Target, a DUF6924 domain-containing protein from Actinomycetes: MLPTIERGEDDEFIALVVRVDYTDDAAWRTVVDRLDGDEDWTVDAQVVDDPAYAGSTVDEVLAAVSGDKMLRVLFVADAATMRDPYPLIAVSTLTREACLDEEQFAEEMRFGREFRLTPAAVAEVHGNLAIANMGFDEFAEAAAGDPERIHRGFAAD

Starting minibinder: MRKLVPGKAAVVIFNKGGERAVVNPDIEDLSLEDIDEEEVRELVEDALLKGKKAEEITELVREELDLSELEGEDAVIEVKLYKIRRYVDV

Backbone model:
């Protein structure tokens, strides 16, 4: 039974990162350190680092935050996250009920509900979805095109 | 044909007395009746073209809207900056 993650409209532009693997604190510290990006860009993140979440599934984490109707994506740090290049899972919060029709849902989900990304990409994925600039499928497609299937952020200018 | 190009977005968040408004250059915004959304959008777009950073944009918006006097009275302005990619027709 997971603690509820309370979020309101003040959290709209704060990414949500939930730790579910608690076996390697040093690796986890690296993940958290890498969430920070360039000083010039927003990198705000809420980090849930509570052993009550140990071993939780993506669906259990989604349920714990279901009260936030504005959240478009959440990020899960699992066992695979704890090794270089520390890829988190980005998970879409989209439901069929939130879509206009089945065609919209299928288009948004055409590359799946989940993709891996580096910690440095977390804030930009969150922000672009929060402002409705890009869809989840576009980031999932970028990950699918990567040799390791990891979205590594927008290429540096 | 659509082409994906680099860009920047700034989101300006106004909080006053528990009331919240969000201004995004690419999205219609709501709430605080005293804010001229188009004026804010034009100011922010110009600042982004000039390479201004979040703190600079915050100060520009605060000065333009004359909100600096109200900041200690529950008025808060925040600016969020994001790298974006946007489709353009070619």
């Amino acid at each position: 039974m997971l603690p509820t993650i309370e979020r309101g409209e003040d959290d709209e532009f704060i990414a949500l990162v939930v730790r579910v693997d608690y076996t390697d604190d040093a690796a986890w510290r690296t993940v958290v350190d890498r969430l920070d990006g360039d000083e010039d860009w927003t990198v705000d993140a809420q980090v849930v680092d509570d052993p009550a979440y140990a071993g939780s599934t993506v669906d259990e984490v989604l349920a714990a935050v279901s009260g936030d109707k504005m959240l478009r994506v959440l990020f899960v740090a699992d066992a695979a996250t704890m090794r270089d290049p520390y890829p988190l899972i980005a998970v879409s919060t989209l439901t069929r009920e939130a879509c206009l029709d089945e065609e919209q849902f299928a288009e948004e989900m055409r590359f799946g509900r989940e993709f891996r990304l580096t910690p440095a990409a977390v804030a930009e994925v969150h922000g672009n979805l929060a402002i409705a600039n890009m869809g989840f499928d576009e980031f999932a497609e970028a990950a699918a095109g990567d040799p390791e299937r990891i979205h590594r952020g927008f290429a540096a200018d | 044909m659509r082409k994906l190009v680099p860009g920047k977005a700034a989101v300006v968040i106004f909080n006053k007395g528990g009331e919240r408004a969000v201004v995004n250059p690419d999205i219609e915004d709501l709430s605080l009746e005293d804010i001229d959304e188009e004026e804010v959008r034009e100011l922010v777009e110009d600042a982004l073209l000039k390479g201004k950073k979040a703190e600079e944009i915050t100060e520009l918006v605060r000065e333009e809207l004359d909100l600096s006097e109200l900041e200690g009275e529950d008025a808060v302005i925040e600016v969020k900056l994001y790298k974006i990619r946007r489709y353009v027709d070619v």

All structures and binding effects here are computed predictions, not experimental findings.

## Variant 1

Is Leu81→Ala + Tyr82→Arg in the binder likely to hurt the interaction?

Prediction: Yes, greatly. In the starting design, Leu81 rests against target Trp41 and pairs its backbone with Thr42, while Tyr82 touches target Phe13, Thr42 and Gly127. The variant has no reliable placement, perhaps because it gives up hydrophobic surface and puts a charge in the interface.

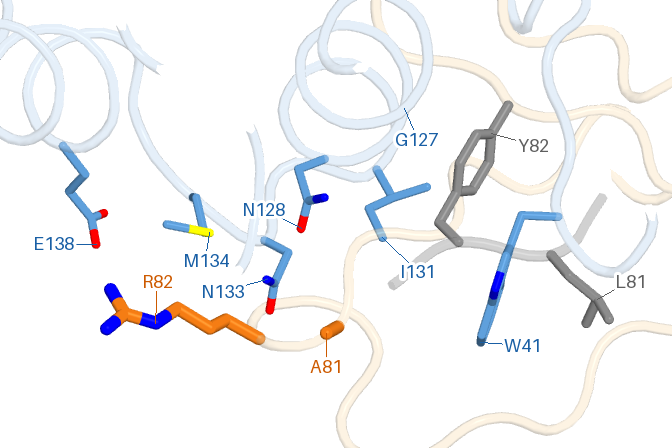
Leu81→Ala + Tyr82→Arg, overlaid on the earlier pose near target Trp41 and Gly127, with old side chains gray, new ones orange and target residues blue. Throughout, dashed lines are the polar contacts of just the one model drawn; the description keeps to bonds found in a majority of the models.

## Variant 2

How does Lys80→Arg + Tyr82→Arg fare against the starting design?

Prediction: Far worse. Lys80 lies against target Phe13 and Thr42 and forms a salt bridge with Asp44. Arginine keeps that charge, yet the complex becomes uncertain. Replacing the Tyr82 ring is again a suspect, though not isolated.

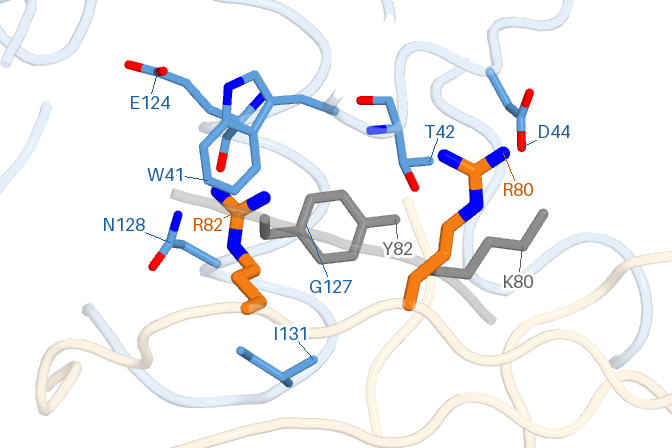
Lys80→Arg + Tyr82→Arg, overlaid on the earlier pose near target Thr42, Asp44 and Gly127.

## Variant 3

Would Tyr82→Phe + Ile84→Gln help or hurt?

Prediction: Hurt. Phenylalanine keeps the ring without its hydroxyl, and glutamine replaces a hydrophobic side chain touching target Asn128 and Asn133. With no trustworthy pose, the cause stays open.

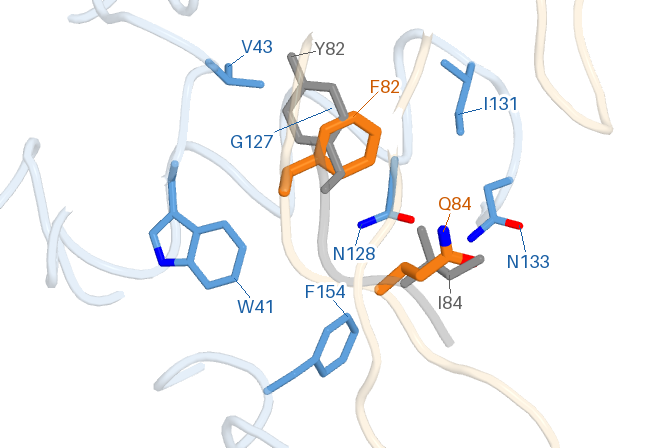
Tyr82→Phe + Ile84→Gln near target Gly127, Asn128 and Asn133.

## Variant 4

Is Val11→Ile + Lys80→Ala likely to weaken binding?

Prediction: Yes, severely, leaving no dependable binding mode. Isoleucine may crowd target Phe13, which Val11 touches, and alanine cannot form the salt bridge to target Asp44.

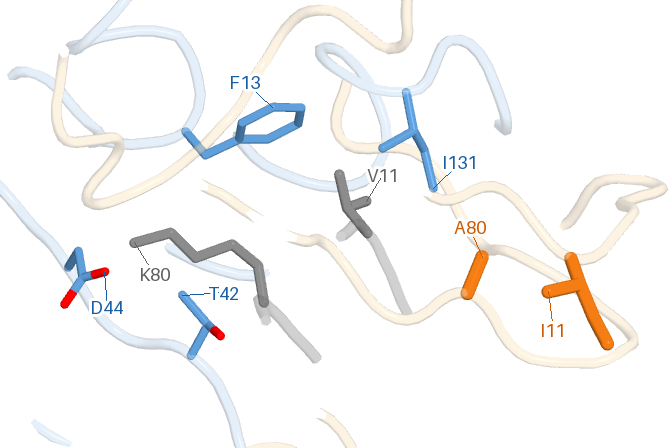
Val11→Ile + Lys80→Ala, overlaid on the earlier pose near target Phe13 and Asp44.

## Variant 5

How does Lys80→Ser + Leu81→Glu compare with the starting design?

Prediction: It fares much worse, and its position on the target is unresolved. Losing a positive charge and adding a negative one plausibly suits the target's acidic stretch around Asp40 and Asp44 poorly.

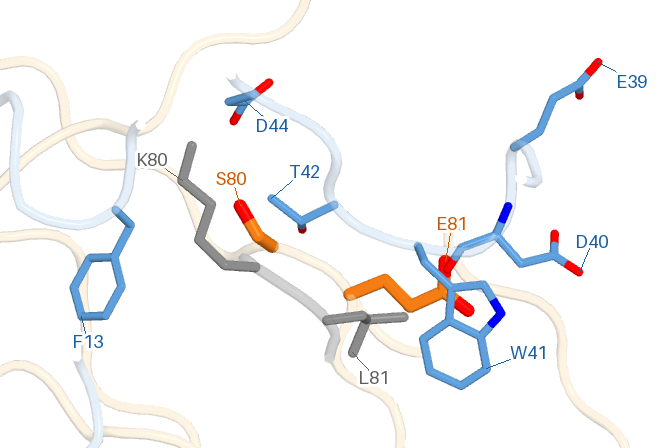
Lys80→Ser + Leu81→Glu, overlaid on the earlier pose near target Asp40, Trp41 and Asp44.

## Variant 6

Would Lys83→Gly + Ile84→Phe help or hurt?

Prediction: Hurt, badly, with no convincing complex. Glycine removes the side chain lying against target Trp41 and Phe154 and may loosen the binder's strand. Phenylalanine may fit poorly beside target Asn128 and Asn133.

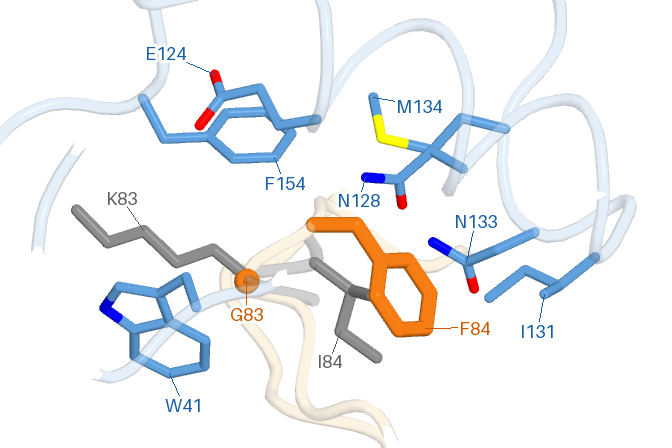
Lys83→Gly + Ile84→Phe, overlaid on the earlier pose near target Trp41, Asn128 and Phe154.

## Variant 7

Is Asn24→Leu + Ile84→Pro likely to harm the interaction?

Prediction: Yes, greatly, and the docking becomes unclear. Asn24 touches target Ile131 from a loop, and leucine removes its polar group. Proline lacks a backbone NH and could disturb the strand beside target Asn128 and Asn133.

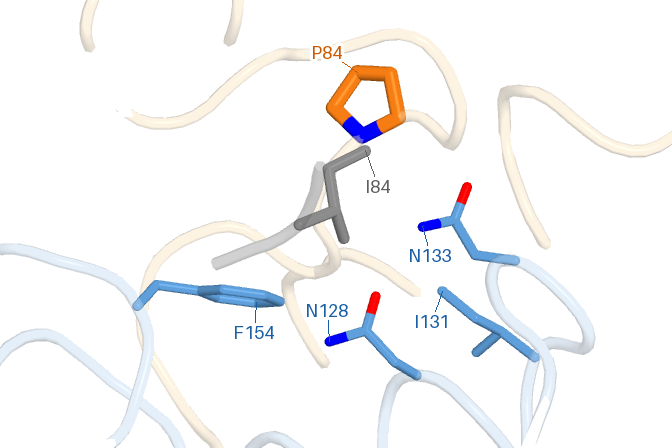
Ile84→Pro, overlaid on the earlier pose near target Asn128 and Asn133.

## Variant 8

How does Val11→Ala + Ile84→Leu fare?

Prediction: Far worse, without a credible pose. Alanine offers target Phe13 less surface, and leucine lacks the branching near the backbone that suits isoleucine to strands. Even modest changes in shape seem to matter.

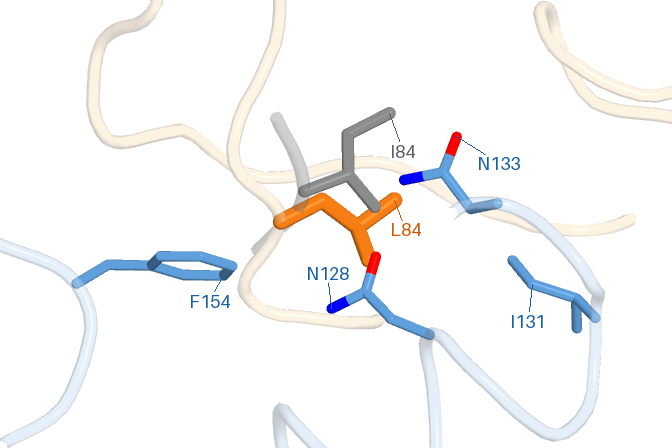
Ile84→Leu near target Asn128, Ile131 and Asn133.

## Variant 9

Would Asn15→Arg + Asp26→Tyr help or hurt?

Prediction: Help, greatly. Asn15 only grazes target Asp10, whereas the longer, positive arginine forms a salt bridge with it. In a binder loop, Asp26 scarcely reaches target Asn133, but tyrosine hydrogen-bonds to it and lies against both it and Ile131.

Binder Val11 now touches target Ile131 too, Asn24 bonds to that residue's backbone, and Ile27 meets target Ala132, although Tyr82 loses target Phe13. Either substitution could drive the gain, and both enter the working design.

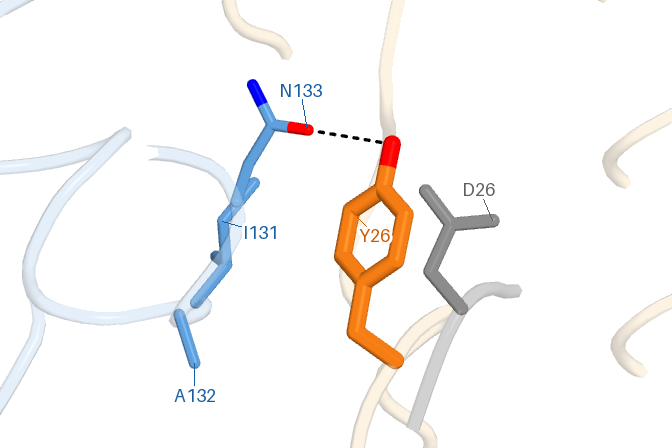
Asp26→Tyr near target Ile131, Ala132 and Asn133.

## Variant 10

Is Arg20→Lys + Asn24→Leu likely to hurt the working design's binding?

Prediction: Yes, greatly. Lysine keeps Arg20's hydrogen bond to the backbone of target Glu9 but loses its packing and its salt bridge to Glu12. Leucine still touches target Ile131 but cannot make Asn24's hydrogen bond. Binder Val11, Tyr26 and Ile27 also lose their contacts with target Ile131 or Ala132.

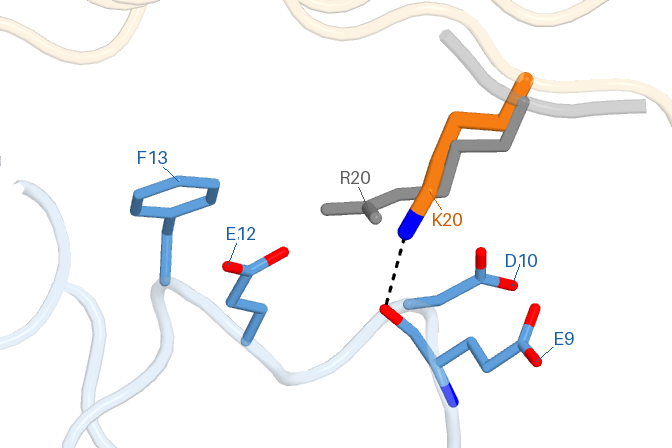
Arg20→Lys near target Glu9, Asp10 and Glu12.

## Variant 11

How does Lys8→Glu + Lys83→Pro compare with the working design?

Prediction: It fares better. Position 8 touches target Trp41 either way. Pro83 keeps lysine's contacts with target Trp41 and Phe154 and the backbone hydrogen bond to Asn128, and adds contact with Glu124. Its compact ring may nestle well between the aromatic side chains. Both substitutions join the working design.

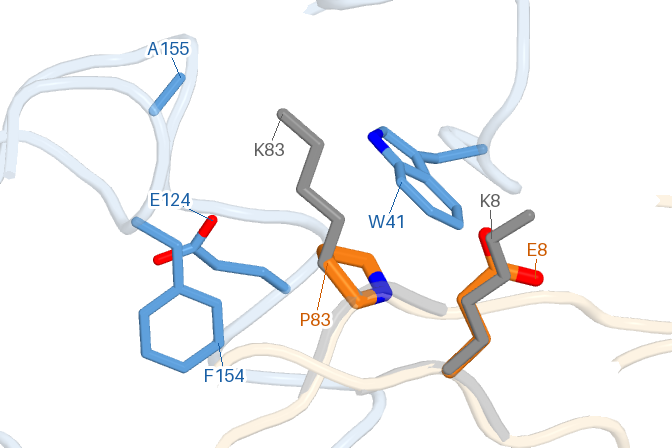
Lys8→Glu + Lys83→Pro near target Trp41, Glu124 and Phe154.

## Variant 12

Would Arg20→Lys + Tyr26→Lys help or hurt?

Prediction: Hurt, badly. Lys20 lacks arginine's salt bridges to target Asp10 and Glu12, suggesting that charge alone cannot replace the broad guanidinium group. Lys26 still touches target Asn133 but loses the hydrogen bond to it and the contact with Ile131. Binder Asn24 also loses its hydrogen bond, while Ile84 regains target Asn128.

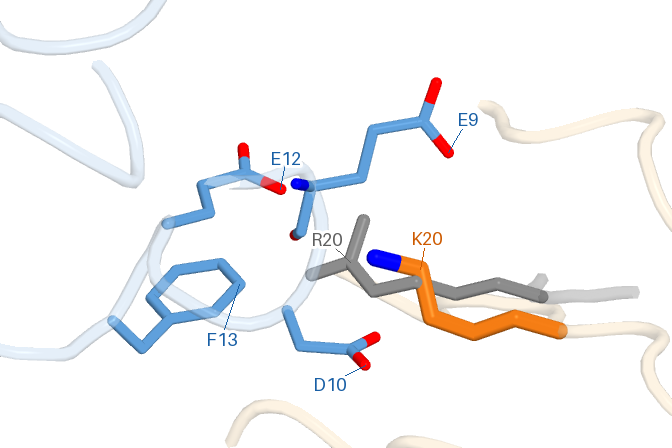
Arg20→Lys near target Glu9, Asp10 and Glu12.

## Variant 13

Is Glu8→Lys + Leu30→Pro likely to weaken binding?

Prediction: No, it stays about the same, and the working design is unchanged. Position 8 still touches target Trp41, and loop position 30 has no lasting contact either way, though binder Tyr26 loses its hydrogen bond to target Asn133. Since restoring Lys8 appears harmless, Pro83 is the likelier source of the gain in variant 11.

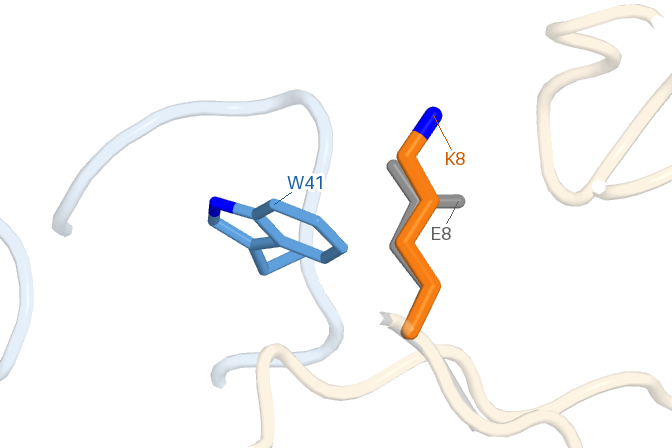
Glu8→Lys beside target Trp41.

## Variant 14

How does Ala21→Ser + Arg86→Glu fare against the working design?

Prediction: About equally, and neither substitution is kept. Neither strand position holds a stable contact with the target before or after, which probably explains why even a charge reversal is tolerated.

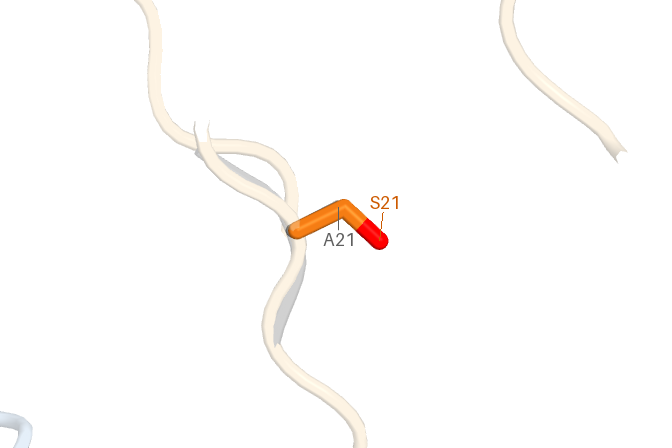
Ala21→Ser, with no target residue close enough to draw.

## Variant 15

Would Lys80→Arg + Pro83→Tyr help or hurt?

Prediction: Hurt, greatly. Arg80 keeps lysine's contacts, including the salt bridge to target Asp44. Tyr83 keeps target Trp41, Phe154 and the backbone bond to Asn128, losing only Glu124. The larger side chains may fit poorly, but the contacts do not explain so large a drop.

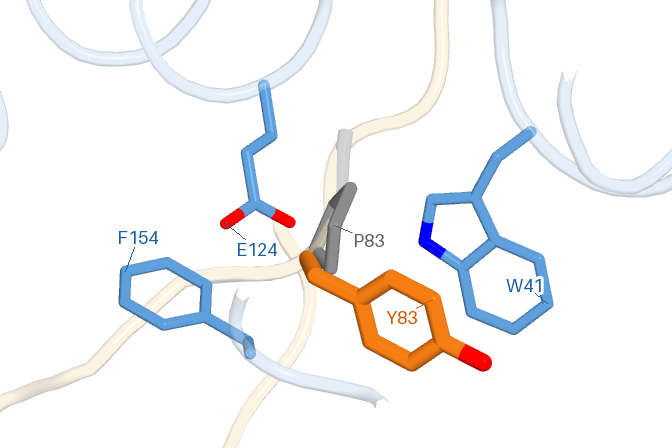
Pro83→Tyr near target Trp41, Glu124 and Phe154.

## Variant 16

Is Val11→Ile + Arg85→Tyr likely to hurt the interaction?

Prediction: Yes, severely, with no well-defined pose. Val11 sits against target Phe13 and Ile131, where extra bulk may not fit. Arg85 lies along target Phe154, hydrogen-bonds to its backbone and forms a salt bridge with Asp157, which neutral tyrosine cannot do.

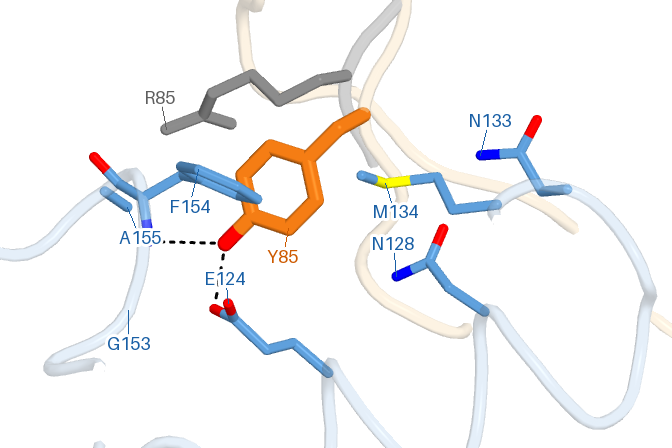
Arg85→Tyr near target Asn133, Met134 and Phe154.

## What the target favors

The best design is variant 11, carrying Lys8→Glu + Asn15→Arg + Asp26→Tyr + Lys83→Pro. It has a confidently modelled interface and is predicted to bind far better than the start.

Final sequence: MRKLVPGEAAVVIFRKGGERAVVNPYIEDLSLEDIDEEEVRELVEDALLKGKKAEEITELVREELDLSELEGEDAVIEVKLYPIRRYVDV

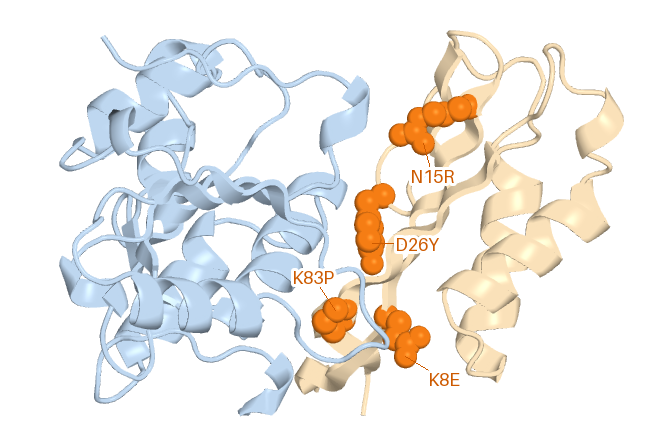
The final complex, with the target pale blue, the binder pale orange and side chains that differ from the start as orange spheres.

The predictions favor a binder strand that pairs with target Thr42. Along it, they favor Lys80 for target Asp44, hydrophobic Leu81 against Trp41, aromatic Tyr82 against Ala123 and Gly127, compact Pro83 between Trp41 and Phe154, branched Ile84 beside Asn133, and Arg85 for Phe154 and Asp157.

Elsewhere, they favor arginines at binder positions 15 and 20 for target Asp10 and Glu12, and aliphatic Val11, Ile13 and Val22 around target Phe13. In the binder's loop, Asn24 and Tyr26 combine packing with hydrogen bonds at target Ile131 and Asn133. Binder positions 8, 21, 30 and 86 appear tolerant.

The predictions argue against resizing Val11, shortening Lys80, replacing Tyr82 or Ile84, putting glycine or tyrosine at 83, and assuming lysine and arginine are interchangeable. Because substitutions come in pairs, each single-position preference remains an inference.